# Fitting a nanobody loop to a nitroreductase

The site on this nitroreductase poses a mixed chemical problem. A largely hydrophobic β-strand runs between helices and loops rich in charged residues, so a binder must cover nonpolar surface while satisfying backbone hydrogen-bonding groups and nearby charges.

Target: MDQVFKKRHSTRSFKAKEIEPEKLKEILEAAHSAPSAGNLKAREIVVVKDKATKKKLAEAALGQDFIAEAAAVLVFFSVGSRSAQKYGERGKKLYALQDATISASFAWLQAVMFDLSACWVGAFDEEKVKKNLEIKEDWQPIAILPIGHA

Starting nanobody: QVKLEESGGGSVQAGGSLRLSCAASGHGFRIITSGWFRQVPGKEREGVARIIASSGKTWYADSVRDRFTISQDNAKNTVYLQMNSLKLEDTAIYYCTLIIRNLEIGIVIEIVWGQGTQVTVSS

The two are predicted to dock like this:
Amino acid sequence: MDQVFKKRHSTRSFKAKEIEPEKLKEILEAAHSAPSAGNLKAREIVVVKDKATKKKLAEAALGQDFIAEAAAVLVFFSVGSRSAQKYGERGKKLYALQDATISASFAWLQAVMFDLSACWVGAFDEEKVKKNLEIKEDWQPIAILPIGHA
Amino acid sequence: QVKLEESGGGSVQAGGSLRLSCAASGHGFRIITSGWFRQVPGKEREGVARIIASSGKTWYADSVRDRFTISQDNAKNTVYLQMNSLKLEDTAIYYCTLIIRNLEIGIVIEIVWGQGTQVTVSS
């Protein structure tokens, strides 16, 4: 099994060090390289770096304060309507979720390849996340992925 | 990478006016929403005004409605906050914010914040 899969683990403590911009760019590119149903890319990624917004996300995630310690926090959304236009209810309920989930997994593994650390956060108040990020669209947050140096 | 440069803050007597500016520099992005937040030390940051880049639709906090006007100059990637009839309670650090779509990295949404500019209203 390749080292990236052996090294991946859930990190809940981060250093104050920023992520190198070129590494963050490649992490996001890896996320966008993920497969999607019909190549519709029924997903969106919101990147958060400012401390105040990260703190609000930690509050929305049941007080998981390590989220605010990470240098960058990626929030992955499924966009049900984008998949539904081709695949109907199966696209809306399943394929869009799969599109976003695979993308988040690719981002996580790319971060590990750069010796960065991350944690998959699935427990959060969806409406608070959308409010804190000013997301007015009918998108569904499916994962919060804090990334940083550990 | 998008960089924000804020200006126009300072001290003014109650009843006076100030105009804040926030210029976005860089390339490979599209502004979705521009806005201003403010923070009084020891209190939570609050939204002041927002403008949607494509439609020009605006929102204002109740406390500033009819006194503050948000506007944009799309050719200069600049958002303005005209603050009239200033009150003592308007004293705060004002932060420019942008919600952008980064077009160079597979299309992502980023929230970009300015460094903040002090506005002080005195009697």

All structures and binding outcomes here are computer predictions, not measurements. Numbering is sequential along each chain and follows no antibody scheme.

The nanobody lays its third hypervariable loop, CDR3, along the target strand R43 to V48. Every substitution falls in this loop, and each variant is built on and compared with the best design so far, the incumbent.

## I to L at position 105

Binder I105 rests against the target's helical residues K25 and L28. With leucine there, predicted binding is stronger, and this variant becomes the incumbent.

L105 touches only L28. Binder I107 now meets target H32 and R43, while the loop loses two backbone hydrogen bonds to H32 and the contact from V108 to that residue. The loop seems to resettle, but these exchanges do not clearly explain the gain.

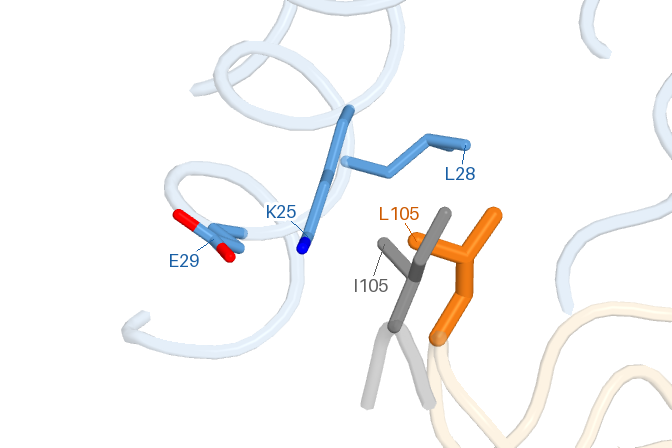
I to L at position 105 near target K25, L28 and E29, with the old side chain gray, the new one orange and target residues blue. The close-ups each come from a single predicted structure, whose polar contacts are dashed; the text counts only contacts that most of the models share.

## R to H at position 101 and I to Y at position 109

Binder R101 forms a salt bridge with target E44. Binder I109 pairs its backbone with target I45 and V47, and its side chain lies against V46 and W139. Predicted binding is far weaker, so the incumbent stays.

No reliable bound arrangement emerges. Histidine is shorter than arginine and mostly neutral, while tyrosine is bulkier than isoleucine; either change could be responsible.

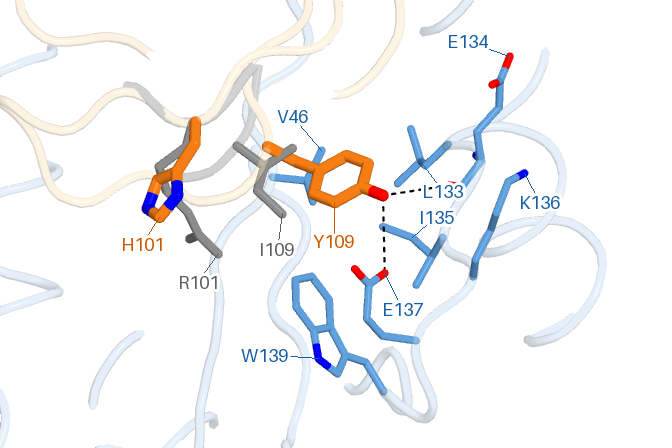
R to H at position 101 and I to Y at position 109, with target V46, E134, E137 and W139.

## I to H at position 99 and R to H at position 101

Binder I99 leans on target E134, and R101 pairs with target E44. The double histidine variant has weaker predicted binding and is dropped.

H99 still touches E134 and adds a hydrogen bond to the backbone of target L133. H101 finds no lasting partner, and binder I107 leaves target H32 and R43. The new hydrogen bond may not repay these losses.

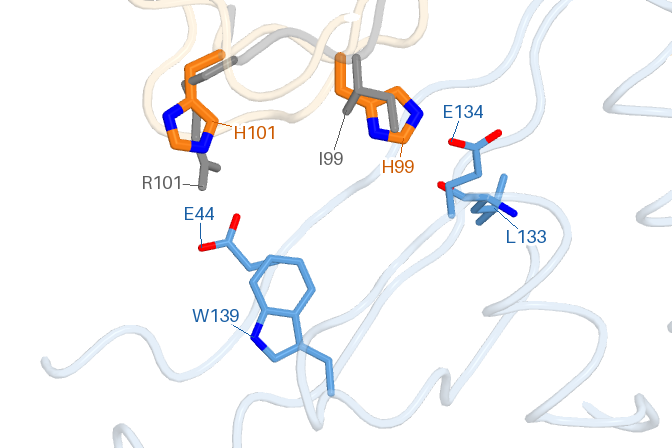
Histidine substitutions at positions 99 and 101, with target E44, L133, E134 and W139.

## V to I at position 108 and I to V at position 111

Binder V108 contacts target L28, and I111 contacts target L133. Moving one carbon's worth of bulk between them makes predicted binding much weaker, and the pair is discarded.

The complex cannot be placed with confidence. Crowding at 108 or a gap at 111 is plausible, but the two cannot be separated.

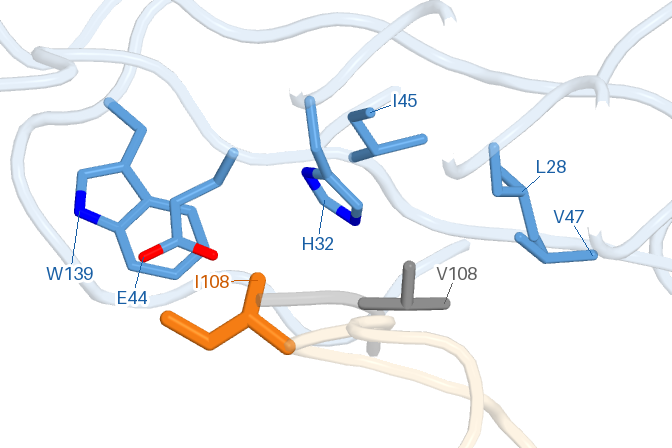
V to I at position 108, with the variant laid onto the earlier design's pose near target L28, I45 and V47.

## I to L at position 99 and I to P at position 109

Binder I99 touches target E134, while I109 hydrogen-bonds to the target strand at I45 and V47. Predicted binding is far weaker, and neither substitution is kept.

The binding geometry is uncertain. Proline lacks the backbone NH used in strand pairing, which makes it a likely cause, though leucine may contribute.

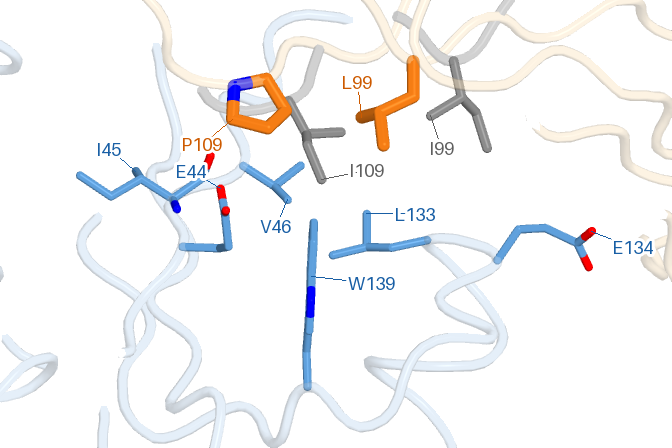
I to L at position 99 and I to P at position 109, with target I45, V46, E134 and W139.

## R to L at position 101 and I to W at position 109

Binder R101 supplies the charge opposite target E44, and I109 covers target V46 and W139. This variant is set aside, with much weaker predicted binding.

It yields no trustworthy complex. Leucine cannot form a salt bridge, and tryptophan may be too broad for the space beside W139.

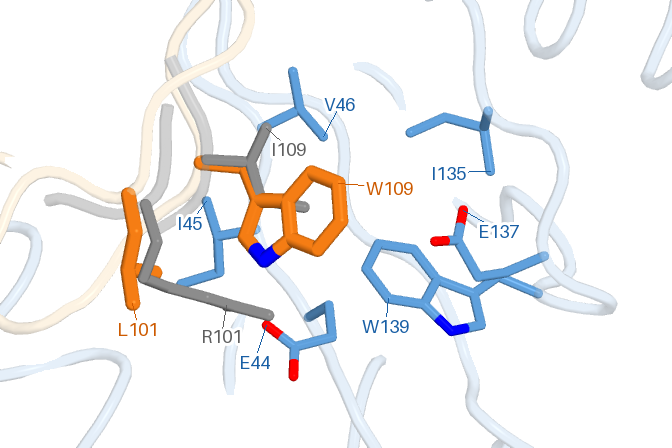
R to L at position 101 and I to W at position 109, with target E44, V46 and W139.

## I to Y at position 107 and V to I at position 108

Binder I107 lies against target H32 and R43, and V108 against target L28. Predicted binding weakens, leaving the incumbent in place.

I108 reaches target I45 and V47 as well as L28, but Y107 only grazes target E44. In this combination, the added hydrophobic contact apparently fails to offset the loss at H32 and R43.

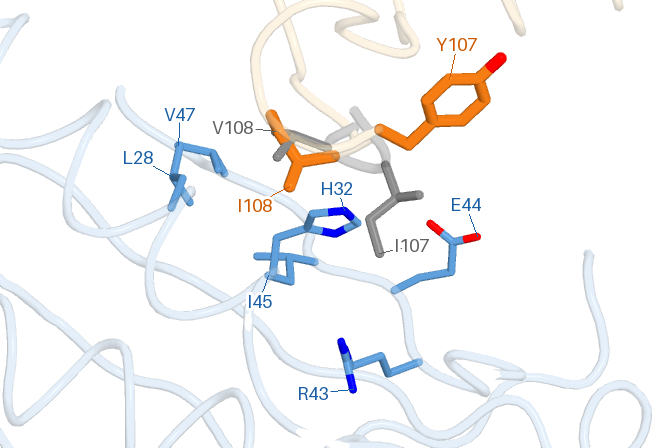
I to Y at position 107 and V to I at position 108, with target L28, H32, R43, I45 and V47.

## R to F at position 101

Here only binder R101, the partner of target E44, changes. Predicted binding becomes far weaker, and the arginine is retained.

No dependable complex is found. One substitution at this position is thus enough for a large loss, probably because the salt bridge helps anchor the loop.

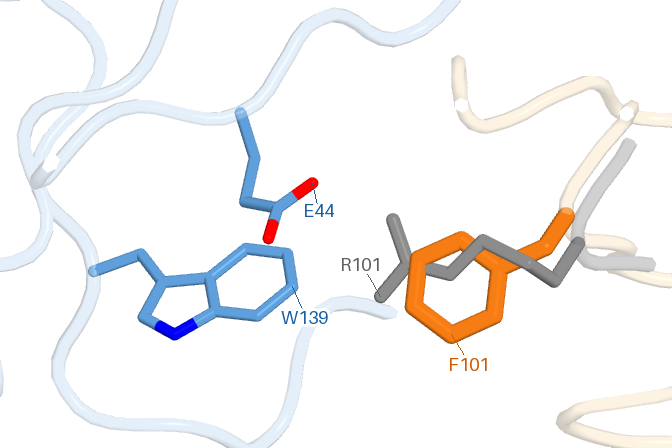
R to F at position 101, with target E44 and W139.

## I to S at position 107 and I to R at position 109

Binder I107 contacts target H32 and R43; I109 pairs with the strand and touches target V46 and W139. The result is stronger predicted binding, and both substitutions join L105 in the new incumbent.

R109 preserves those contacts and adds a salt bridge to target E137. Arginine seems well suited, with a nonpolar stem for W139 and a charged tip for the acid. S107 gains a backbone hydrogen bond to target I45, and binder E104 and E110 form salt bridges with target K25 and K49, respectively. Neither substitution can claim the gain alone.

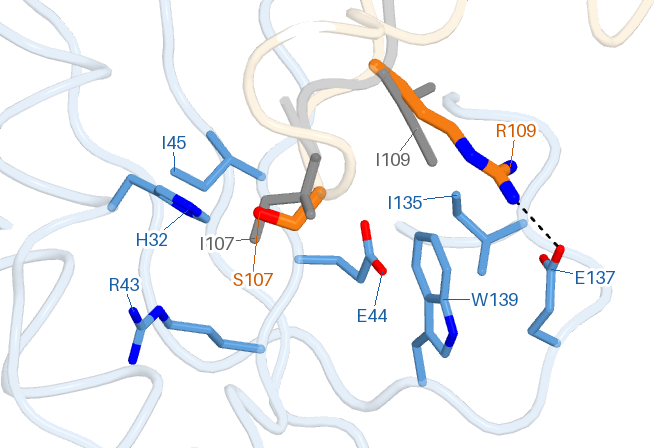
I to S at position 107 and I to R at position 109, with target H32, I45, E137 and W139.

## R to S at position 101 and R to Q at position 109

These binder arginines pair with target E44 and E137, respectively. Without them, predicted binding is far weaker, so both remain.

The variant has no well-defined placement. Serine and glutamine can form hydrogen bonds, but probably cannot replace two positive charges on this acidic patch.

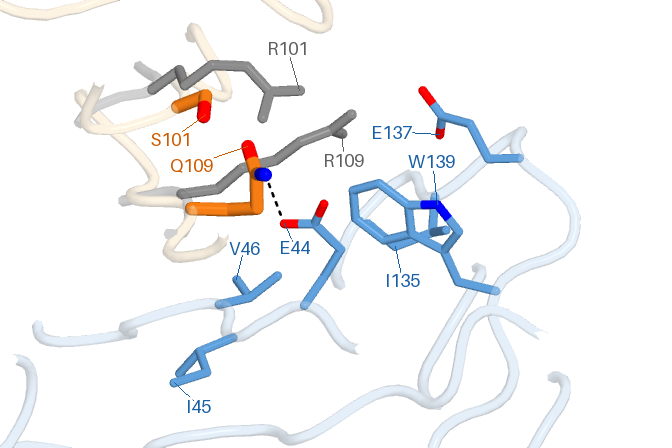
R to S at position 101 and R to Q at position 109, with target E44, E137 and W139.

## S to K at position 107

Binder S107 hydrogen-bonds through its backbone to target I45. Lysine gives weaker predicted binding and is not carried forward.

K107 makes no persistent target contact. The binder also loses the E104 salt bridge, the L105 contact with target H32 and the I111 backbone bond to target V47, although L105 gains target K25 and V108 gains V47. A positive charge may sit poorly near target K41, R43 and R82.

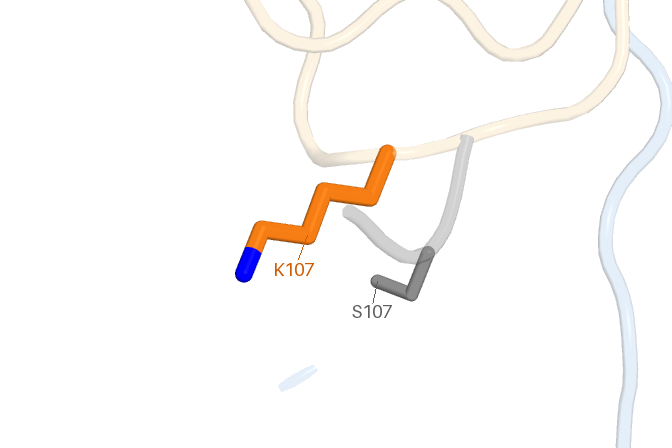
S to K at position 107, with the old binder laid onto the new pose and no target residue close enough to draw.

## V to I at position 108 and R to W at position 109

Binder V108 touches target L28 and I45, while R109 lies along the strand and reaches target E137. Predicted binding is much weaker, and the incumbent holds.

I108 keeps the same partners. W109 retains the strand pairing, touches target V46 and W139 and hydrogen-bonds to target E44, but the E137 salt bridge is gone. Binder F37 replaces I99 against target E134, suggesting a shift. Lost charge and added bulk may both matter.

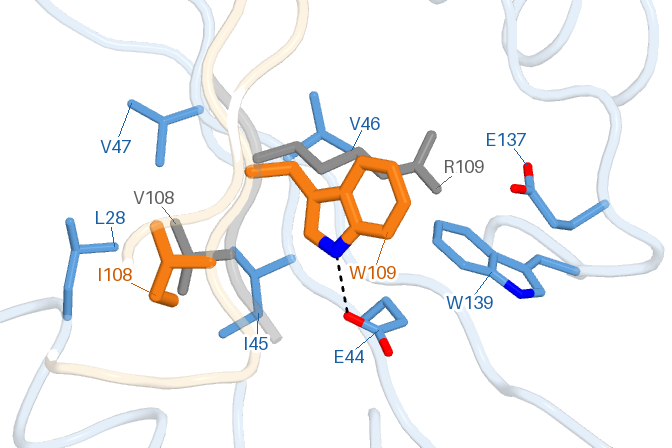
V to I at position 108 and R to W at position 109, with target L28, E44, E137 and W139.

## E to D at position 104 and L to R at position 105

Binder E104 pairs with target K25, and L105 covers target L28, E29 and H32. With weaker predicted binding, this variant is passed over.

The shorter D104 scarcely reaches K25. R105 keeps L28 and, like binder G106, makes a backbone hydrogen bond to H32, but it brings positive charge near target K49. The E110 salt bridge and the strand bonds from binder S107 and I111 disappear. Short reach and repulsion are both plausible causes.

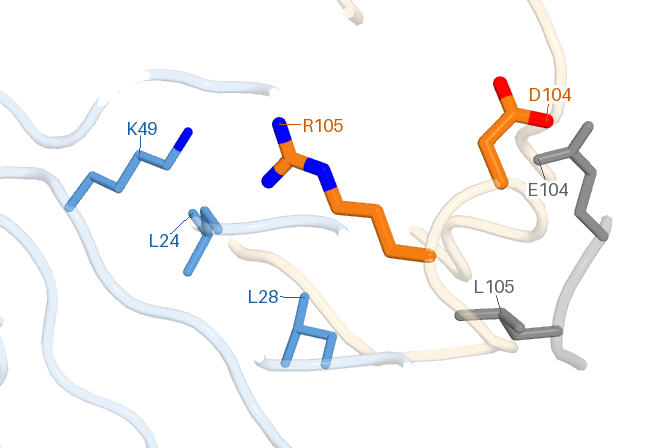
E to D at position 104 and L to R at position 105, with the old binder laid onto the new pose near target L24, L28 and K49.

## I to L at position 99

Binder I99 sits against target E134. Its isomer leucine weakens predicted binding, so isoleucine stays.

L99 only brushes E134, and binder E104 loses its salt bridge to target K25. Isoleucine's branching next to the backbone may better support the loop's shape.

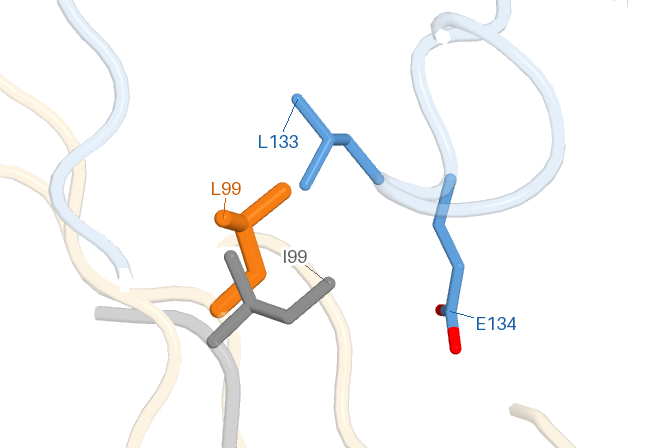
I to L at position 99, with target L133 and E134.

## L to I at position 105 and S to Y at position 107

Binder L105 contacts target L28, E29 and H32, and S107 bonds to the backbone of target I45. Predicted binding is stronger, and both substitutions are adopted.

I105 keeps those neighbours and adds a backbone hydrogen bond to H32. Y107 retains the I45 bond while spreading across target H32, K41, E44 and R82, and binder I111 gains target V46. This broader coverage may outweigh the lost salt bridges from binder E104 and E110. Tyrosine made little contact in the variant with L105, I108 and I109, so its fit likely depends on the surrounding loop.

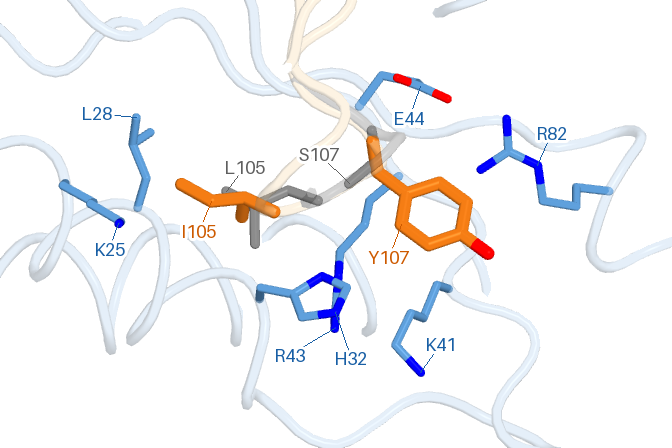
L to I at position 105 and S to Y at position 107, with target L28, H32, K41, E44 and R82.

## What the predictions favor at this site

This last incumbent is the best design overall, with a confidently modelled interface and far stronger predicted binding than the start. Position 105 has returned to isoleucine, leaving Y107 and R109 as the only differences.

Final nanobody: QVKLEESGGGSVQAGGSLRLSCAASGHGFRIITSGWFRQVPGKEREGVARIIASSGKTWYADSVRDRFTISQDNAKNTVYLQMNSLKLEDTAIYYCTLIIRNLEIGYVREIVWGQGTQVTVSS

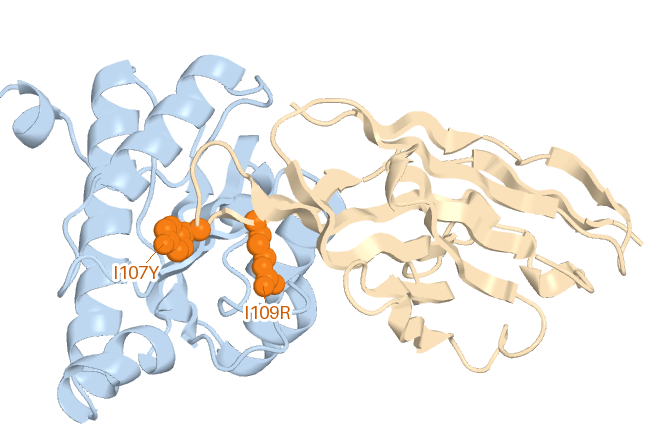
The final complex, with the target pale blue, the binder pale orange and the side chains that differ from the start as orange spheres.

The predictions favor a CDR3 whose backbone at 107, 109 and 111 pairs with target I45 and V47. Arginines at binder 101 and 109 answer target E44 and E137. Aliphatic side chains provide the packing: I99 against target E134, isoleucine or leucine at 105 and valine at 108 against target L28, and I111 against target V46 and L133. Tyrosine at 107 can cover the polar surface around target H32. Outside CDR3, binder E44, R45 and R50 form salt bridges with target K56, D50 and E134, respectively, though their importance is untested.

The predictions argue most clearly against replacing binder R101, and also against lysine at 107 and leucine at 99. Isoleucine at 108, arginine at 105, and proline or aromatic residues at 109 appear only in variants with weaker predicted binding. Each comes with a second substitution, so the case for avoiding them is less certain.